Designing a minibinder against a DUF411 domain-containing protein

The binder covers a surface made mostly of loops on the target, a DUF411 domain-containing protein from Alphaproteobacteria. The patch includes a stretch rich in methionine, glycine and proline, with cysteines and acidic residues nearby. The 67-residue binder faces it with its first and third helices.

Target sequence: MQIDRRAVLVAIGAAVAIGGRGRAEDKPLVTVYKDPSCDCCDAWIGHIEGAGFPTKVVQTAGMSELKFNLRVPYTVRACHTAIVADYLVEGHVPAEAIVRLLAEKPVLKGGLAVPGMPVGSPGMEMPGTAPEEYDVLLFGDGEPRRFMRFRGGERI

Starting binder sequence: GEYDENFSPEHVEMIFYSARPYLRRNRLGKHISPAQLRRFIYEGMRKHGNAAAKVMQYALDEVKARQ

Modelled complex:
């Protein structure tokens, strides 16, 4: 079932009517928060940029306080936290899942998470080591639930 | 600098808790204590800095070498 995210949600974003905003070609900015002393997941940012998202990195020493203030559940926490189009993206979330989230536009105060750092997830590729299966969880409305499932970088 | 490359306790724990389920599912490291696994992660960080995938791979390789 394809949900038409009609003018209400698109119009809220589109009401800004930012010049140069081409919905067909442009993807929203992904703001990535990370600890300055940890270069974790720079490869993840590369995956996100490779999928066509512009990125901005904000280094902060208070990652735990940031996650608390953003209401990221302890059970889904990972190394970095990103924000895209008013959704949270926690950890090594595949770009395909972010694209689907933005197309579906669920009404909630949360987003997607990949807890921890699963082997083979975007940015955690390990040559010679078999990739793990893992869930991309949707959170922010009740208990986190499976949104998609991946093995390494591939949806299953 | 050098000081900053090696020492985020939160990063070590994130890697530790990501590596343990992998080891369990693959029946590896039954004789490796939690302290030993943390030591391998620490050694990996000394070699690879904050590159989490390389650090985790280093630690997994050290566990495999002791099977």
């Amino acid at each position: 079932m394809q949900i038409d995210r009609r003018a209400v949600l698109v119009a809220i974003g589109a009401a800004v009517a930012i010049g140069g905003r081409g919905r067909a070609e442009d993807k929203p900015l992904v703001t990535v928060y990370k600890d300055p002393s940890c270069d974790c997941c720079d490869a993840w940012i590369g995956h996100i940029e490779g999928a066509g998202f512009p990125t901005k990195v904000v280094q902060t020493a208070g990652m735990s306080e940031l996650k608390f203030n953003l209401r990221v559940p302890y059970t889904v926490r990972a190394c970095h936290t990103a924000i895209v189009a008013d959704y949270l993206v926690e950890g090594h979330v595949p770009a395909e899942a972010i694209v689907r989230l933005l197309a579906e536009k669920p009404v909630l105060k949360g987003g997607l998470a990949v807890p921890g750092m699963p082997v083979g997830s975007p940015g955690m590729e390990m040559p010679g080591t078999a990739p793990e299966e893992y869930d991309v969880l949707l959170f922010g409305d009740g208990e986190p639930r499976r949104f998609m499932r991946f093995r390494g970088g591939e949806r299953i | 600098g050098e000081y900053d490359e090696n020492f985020s306790p939160e990063h070590v724990e994130m890697i530790f808790y990501s590596a343990r389920p992998y080891l369990r599912r693959n029946r590896l490291g039954k004789h490796i204590s939690p302290a030993q696994l943390r030591r391998f992660i620490y050694e990996g960080m000394r070699k690879h800095g904050n590159a989490a995938a390389k650090v985790m791979q280093y630690a997994l390789d050290e566990v495999k070498a002791r099977q």

All structures and outcomes here come from computer predictions of the complex, evaluated at its interface, and none is measured. Each candidate is made from, and compared with, the best design so far, called the parent sequence.

The first candidate combines S18L and M56L. Ser18, in the binder's first helix, lies against the target's Met117 and hydrogen bonds to its backbone. Met56, in the third helix, touches the target's Met117, Met124 and Met126. Predicted binding is reduced, and the binder cannot be placed reliably. Leucine cannot make serine's side-chain hydrogen bond and is less flexible than methionine, so either edit could be responsible.

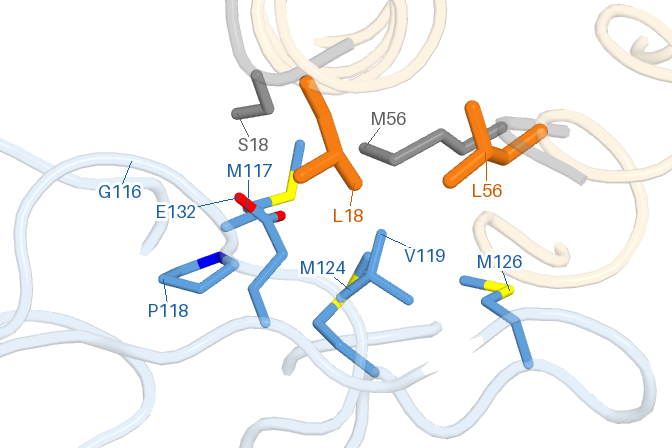
S18L and M56L near the target's Met117, Met124 and Met126, with old side chains gray, new ones orange and target residues blue. Throughout, dashed lines are the polar contacts of just the one model drawn; the text counts only contacts that most of the models share.

Next come Y22I and Q57N. The binder's Tyr22, in the first helix, rests against the target's Val119, Thr129 and Glu132. Its Gln57, in the third, touches the target's Met126 and hydrogen bonds to the backbone of Pro127. This candidate ranks lower, and its position on the target is uncertain. Both replacements are shorter and may fail to reach the old partners.

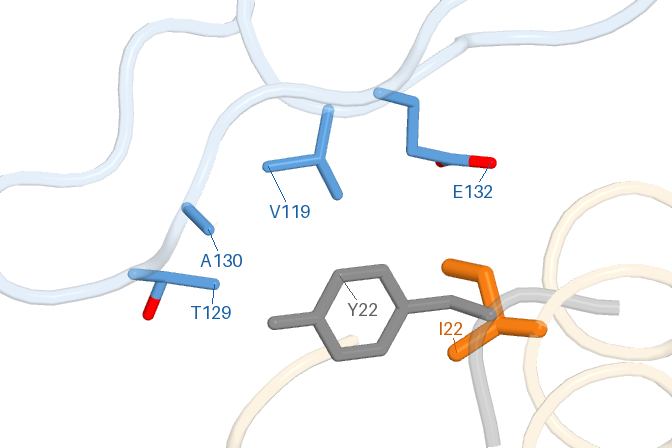
Y22I with the target's Val119, Thr129, Ala130 and Glu132.

Q57H alone puts an imidazole ring in place of the amide that reaches the backbone of the target's Pro127. The result is expected to be a weaker binder. No dependable arrangement of the complex emerges, so contacts cannot explain why.

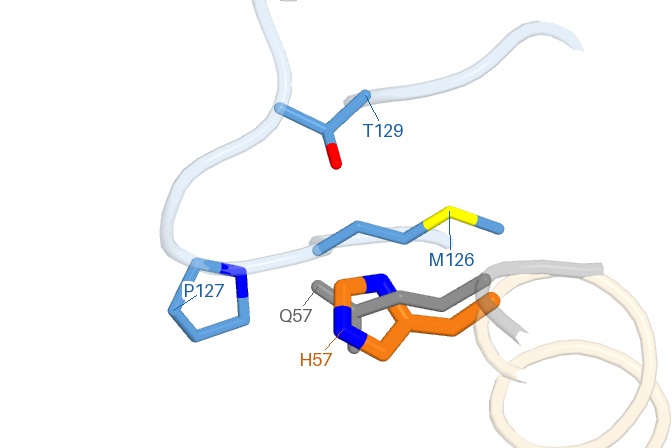
Q57H with the target's Met126, Pro127 and Thr129.

Another candidate pairs Q57W with K64Q, both in the third helix. Gln57 meets the target's Met126 and Pro127, while Lys64 only grazes its Thr129. Predicted binding is reduced, again without a trustworthy placement. The added bulk and the lost positive charge cannot be separated here.

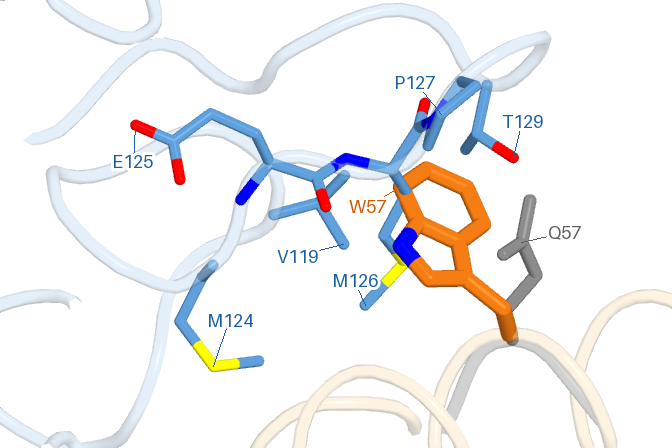
Q57W, with the variant laid onto the earlier design's pose, near the target's Met126, Pro127 and Thr129.

Q57W is then made by itself, replacing the same glutamine beside the target's Met126 and Pro127. It ranks lower, with the docking still unresolved. The tryptophan is therefore enough to lower the ranking without K64Q, perhaps because its large, rigid ring fits poorly against this loop.

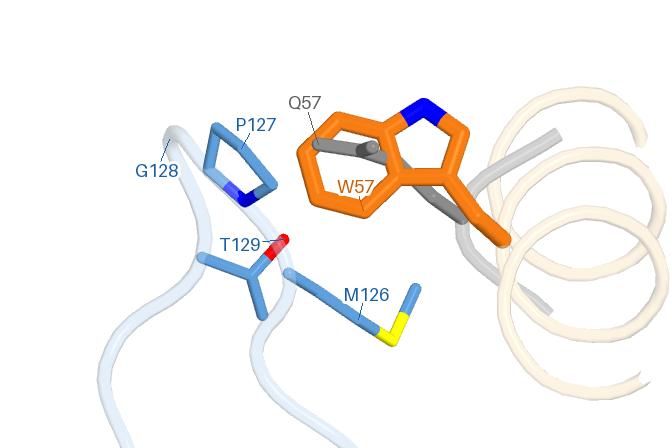
Q57W with the target's Met126, Pro127, Gly128 and Thr129.

S18D and R25T both alter the first helix. Ser18 bonds to the backbone of the target's Met117, and Arg25 brushes its Glu132. A weaker binder is expected, and the prediction settles on no clear position. Together the edits make the helix more negative near a target glutamate, which may be unfavorable.

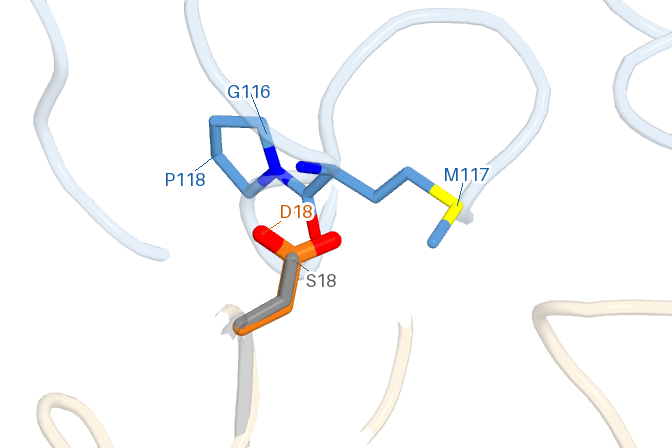
S18D, with the variant laid onto the earlier design's pose, near the target's Gly116, Met117 and Pro118.

A53G and L60N change the third helix, where Ala53 sits against the target's Met124 and Leu60 lightly touches its Met126. Predicted binding is reduced, and the binder's placement is doubtful. Both edits remove nonpolar surface facing methionines, and glycine tends to loosen helices, so either could contribute. The starting design remains the parent sequence.

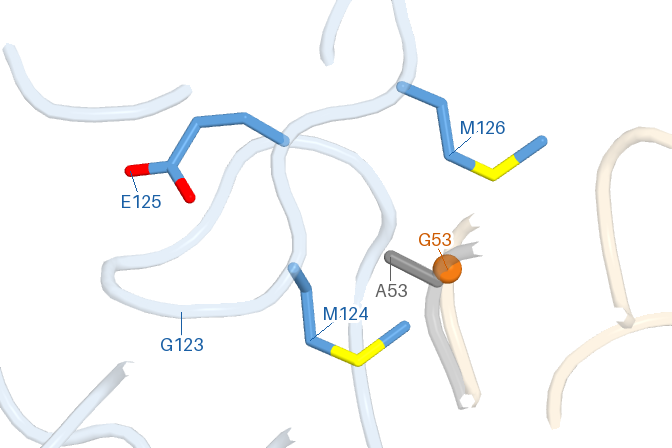
A53G with the target's Gly123, Met124, Glu125 and Met126.

The next candidate carries P21R, in the first helix, and A51D, in the loop before the third. Neither Pro21 nor Ala51 has a consistent contact with the target. Predicted binding is greatly improved, and both edits enter the parent sequence. Arg21 makes glancing contact with the target's Pro115, Glu132 and Tyr134, and Asp51 with its Asp39. Elsewhere, the binder's Tyr17 now meets the target's Gly116, and Tyr22 hydrogen bonds to the backbone of the target's Ala130. Since proline interrupts a helix's backbone hydrogen bonding, its removal may help the whole helix sit better, although neither edit is tested alone.

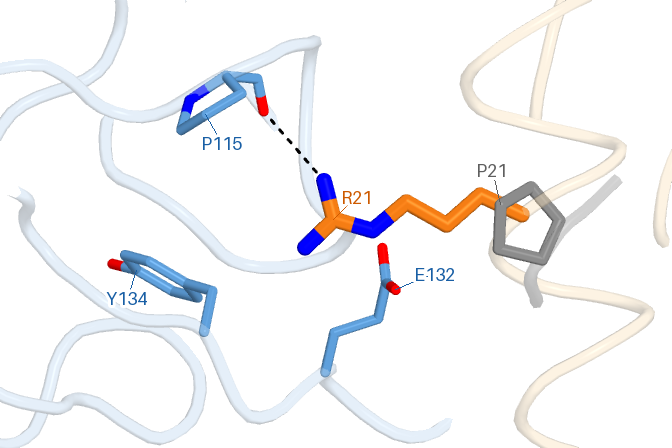
P21R with the target's Pro115, Glu132 and Tyr134.

N50K and Q57G follow. The binder's loop residue Asn50 touches the target's Ser37, and Gln57 still meets Met126 and the Pro127 backbone. Predicted binding is essentially unchanged, so the parent sequence stays. Lys50 lies against the target's Ser37 and Asp39. Gly57 gives up the hydrogen bond and hardly reaches Met126, which the binder's Ala53 now contacts. Gains may offset losses, or Gln57 may matter little in this parent.

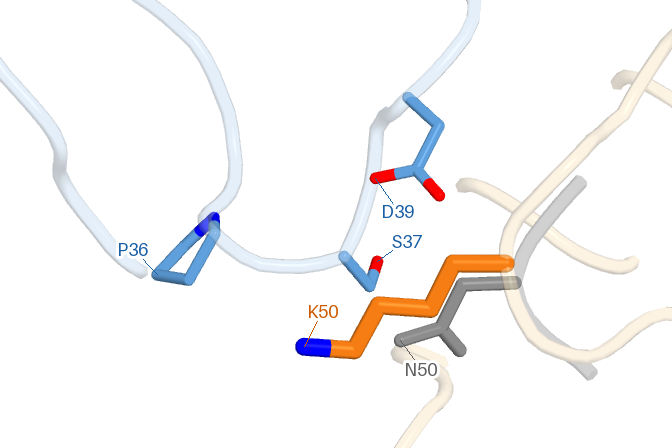
N50K with the target's Pro36, Ser37 and Asp39.

S18N exchanges the hydroxyl that bonds to the target's Met117 backbone for a somewhat larger amide. The candidate ranks about level with the parent sequence and is not kept. Asn18 retains the hydrogen bond and touches both Gly116 and Met117 of the target, while the binder's Tyr17 loses Gly116. The preserved bond probably explains the tolerance here.

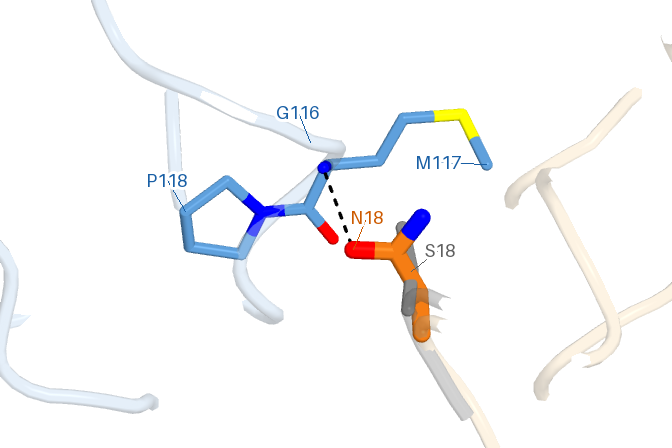
S18N with the target's Gly116, Met117 and Pro118.

S18M replaces that same serine, next to the target's Met117, with a long nonpolar side chain. Predicted binding is sharply reduced. Met18 touches the target's Gly116 and Met117 but makes no hydrogen bond. The binder's His11 also loses the target's Cys38, and Tyr17 loses Gly116. The extra bulk may shift the helix, and nonpolar contact apparently cannot replace the bond.

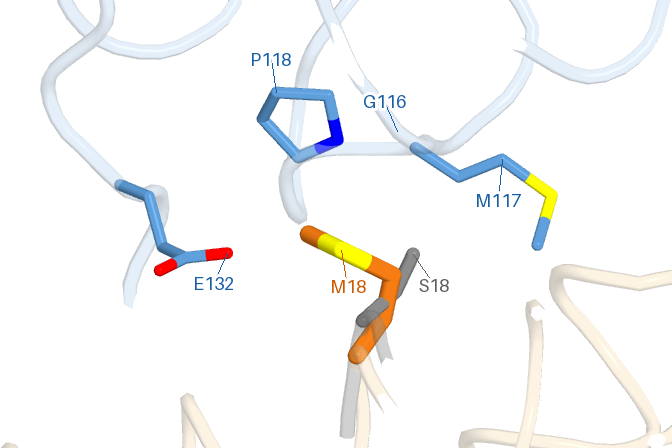
S18M with the target's Gly116, Met117, Pro118 and Glu132.

M14V and Y22H come together in the first helix. Met14 reaches the target's Ala78, Gly116 and Met117. Tyr22 lies against its Val119, Thr129 and Glu132 and bonds to the Ala130 backbone. This is expected to be a much weaker binder. Val14 no longer reaches Ala78. His22 keeps Val119 and hydrogen bonds to Glu132 but loses Thr129 and Ala130, and the binder's Tyr17 loses Gly116. Both smaller side chains cover less of the target, a likely cost that cannot be divided between them.

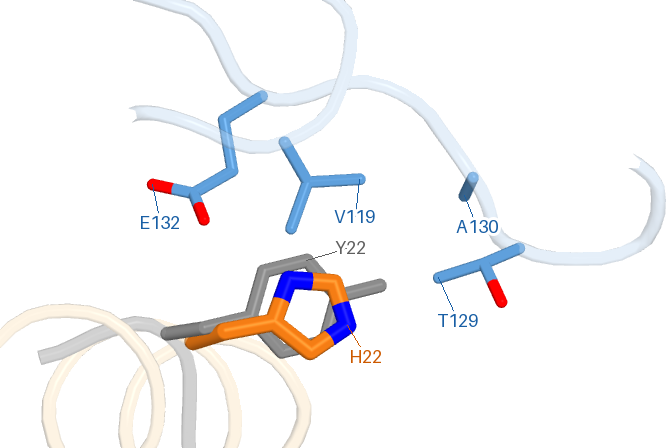
Y22H with the target's Val119, Thr129, Ala130 and Glu132.

Q57H returns, now in the parent sequence containing Arg21 and Asp51, where Gln57 touches the target's Met126 and bonds to Pro127. Predicted binding is about the same, and the edit is not carried forward. His57 keeps both interactions, lies against Pro127 and adds a hydrogen bond to the target's Thr129, while the binder's Tyr17 loses Gly116. Because this edit ranked lower earlier, its effect seems to depend on how securely the rest of the binder sits.

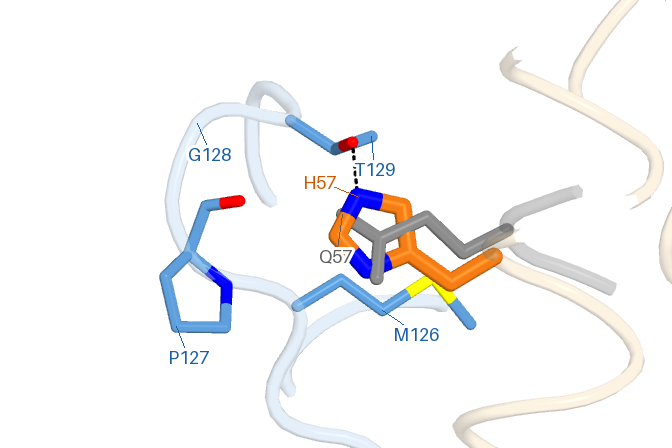
Q57H with the target's Met126, Pro127, Gly128 and Thr129.

F7G and L60F alter separate parts of the binder. Phe7, in the opening loop, has no lasting target contact, and Leu60 only skims the target's Val119, Met126 and Thr129. The candidate ranks higher and becomes the parent sequence. Phe60 rests firmly against those same residues, and Gly7 grazes the target's Ser37. The binder's Ser8 gains a hydrogen bond to the target's Asp35. Binder residues Ala52 and Ala53 gain contact with Met124 and Met126 respectively, though Gln57 loses Met126. An aromatic ring suits methionine, and glycine may let the loop approach more closely, so both edits are plausible contributors.

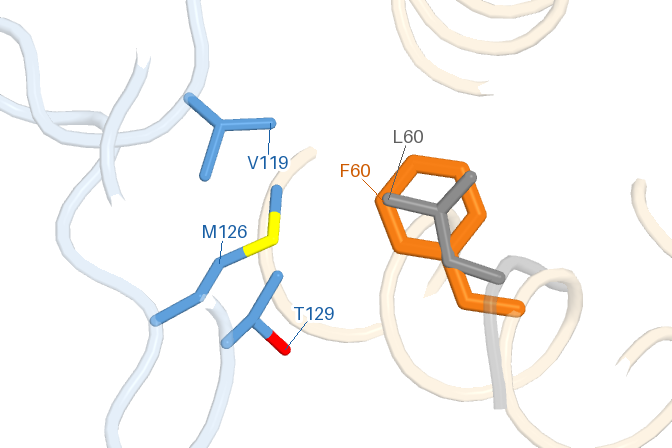
L60F with the target's Val119, Met126 and Thr129.

The following candidate has S18Y and R25G. Ser18 holds its bond to the target's Met117, and in this parent Arg25 forms a salt bridge with the target's Glu132. It ranks far lower. Tyr18 touches only Gly116 and Gly25 has no regular partner, so both polar interactions disappear. The binder's Ser8 also loses the target's Asp35, and Met14 loses Ala78 and Gly116. These more distant losses suggest a displaced helix, whether from crowding, the missing salt bridge or both.

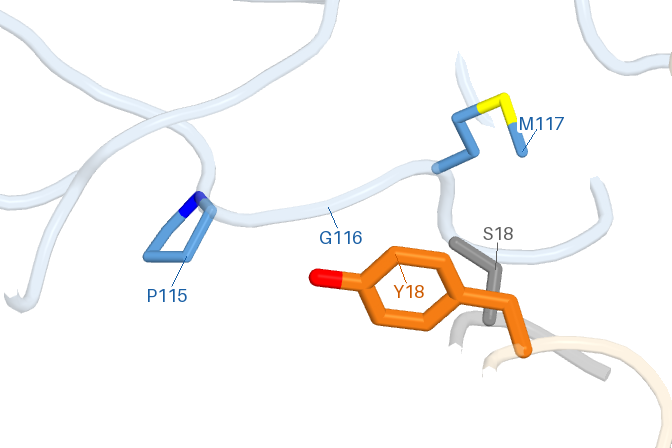
S18Y with the target's Pro115, Gly116 and Met117.

A53R lengthens and charges a small third-helix residue that touches the target's Met124 and Met126. A stronger binder is expected, and the edit joins the parent sequence. Arg53 keeps both methionine contacts, and the binder's Gln57 regains Met126. Its Asp51 now presses against the target's Asp39, bringing like charges close. Meanwhile, binder residues Arg21, Ala52 and Phe60 lose, respectively, a salt bridge to Glu132, contact with Met124 and contact with Val119. Arginine's long stem may cover the methionines better, and its charge may suit the acidic surroundings, but these mixed contacts do not clearly explain the gain.

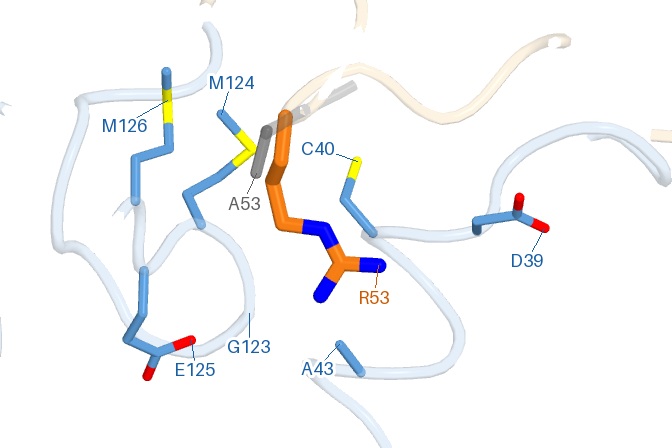
A53R with the target's Asp39, Met124, Glu125 and Met126.

S18N is made again in this newer parent sequence, where Ser18 still bonds to the target's Met117 backbone. This time predicted binding is reduced. Asn18 keeps the bond and adds contact with the target's Gly116, which the binder's Tyr17 loses. The binder's Arg21 trades a hydrogen bond to the target's Pro115 backbone for a salt bridge with Glu132. Keeping the Met117 bond is evidently not always enough, perhaps because even modest extra bulk disturbs the neighbors.

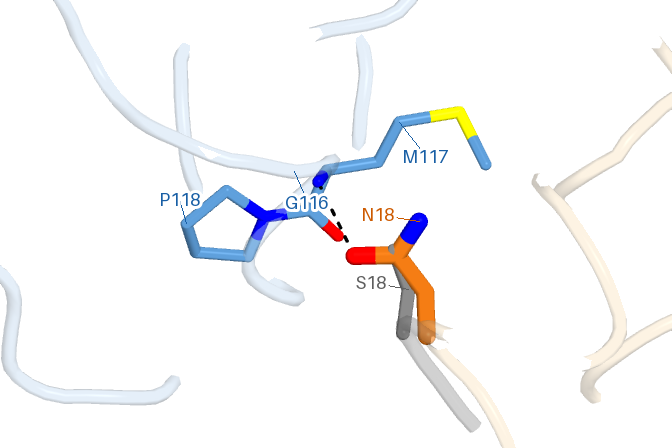
S18N with the target's Gly116, Met117 and Pro118.

The best design overall carries F7G, P21R, A51D, A53R and L60F. It ranks far higher than the starting design, and its interface is predicted with confidence.

Final binder sequence: GEYDENGSPEHVEMIFYSARRYLRRNRLGKHISPAQLRRFIYEGMRKHGNDARKVMQYAFDEVKARQ

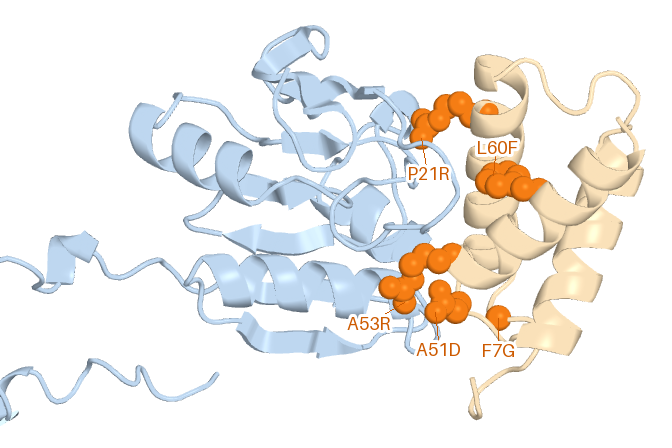
The whole final complex, with the target pale blue, the binder pale orange and side chains that differ from the start as orange spheres.

The predictions favor a first helix that lies closely along the target's loop from Pro115 to Val119. Binder position 18 does best with a small hydrogen-bonding side chain, serine, directed at the Met117 backbone. Around it, the favored design keeps a long nonpolar Met14 reaching the target's Ala78 and Cys79, a Tyr22 spanning Val119 to Glu132, and arginines at 21 and 25 meeting the Pro115 backbone and Glu132, respectively. On the third helix, the predictions favor broad coverage of the target's Met124 and Met126, supplied by Arg53, the flexible Met56 and the aromatic Phe60. Position 57 is more tolerant once the rest is well seated. They argue against bulk at 18 and, in the starting design, tryptophan at 57. Less certainly, because those edits came in pairs, they disfavor proline at 21 and smaller side chains at 14, 22, 25, 53 and 60.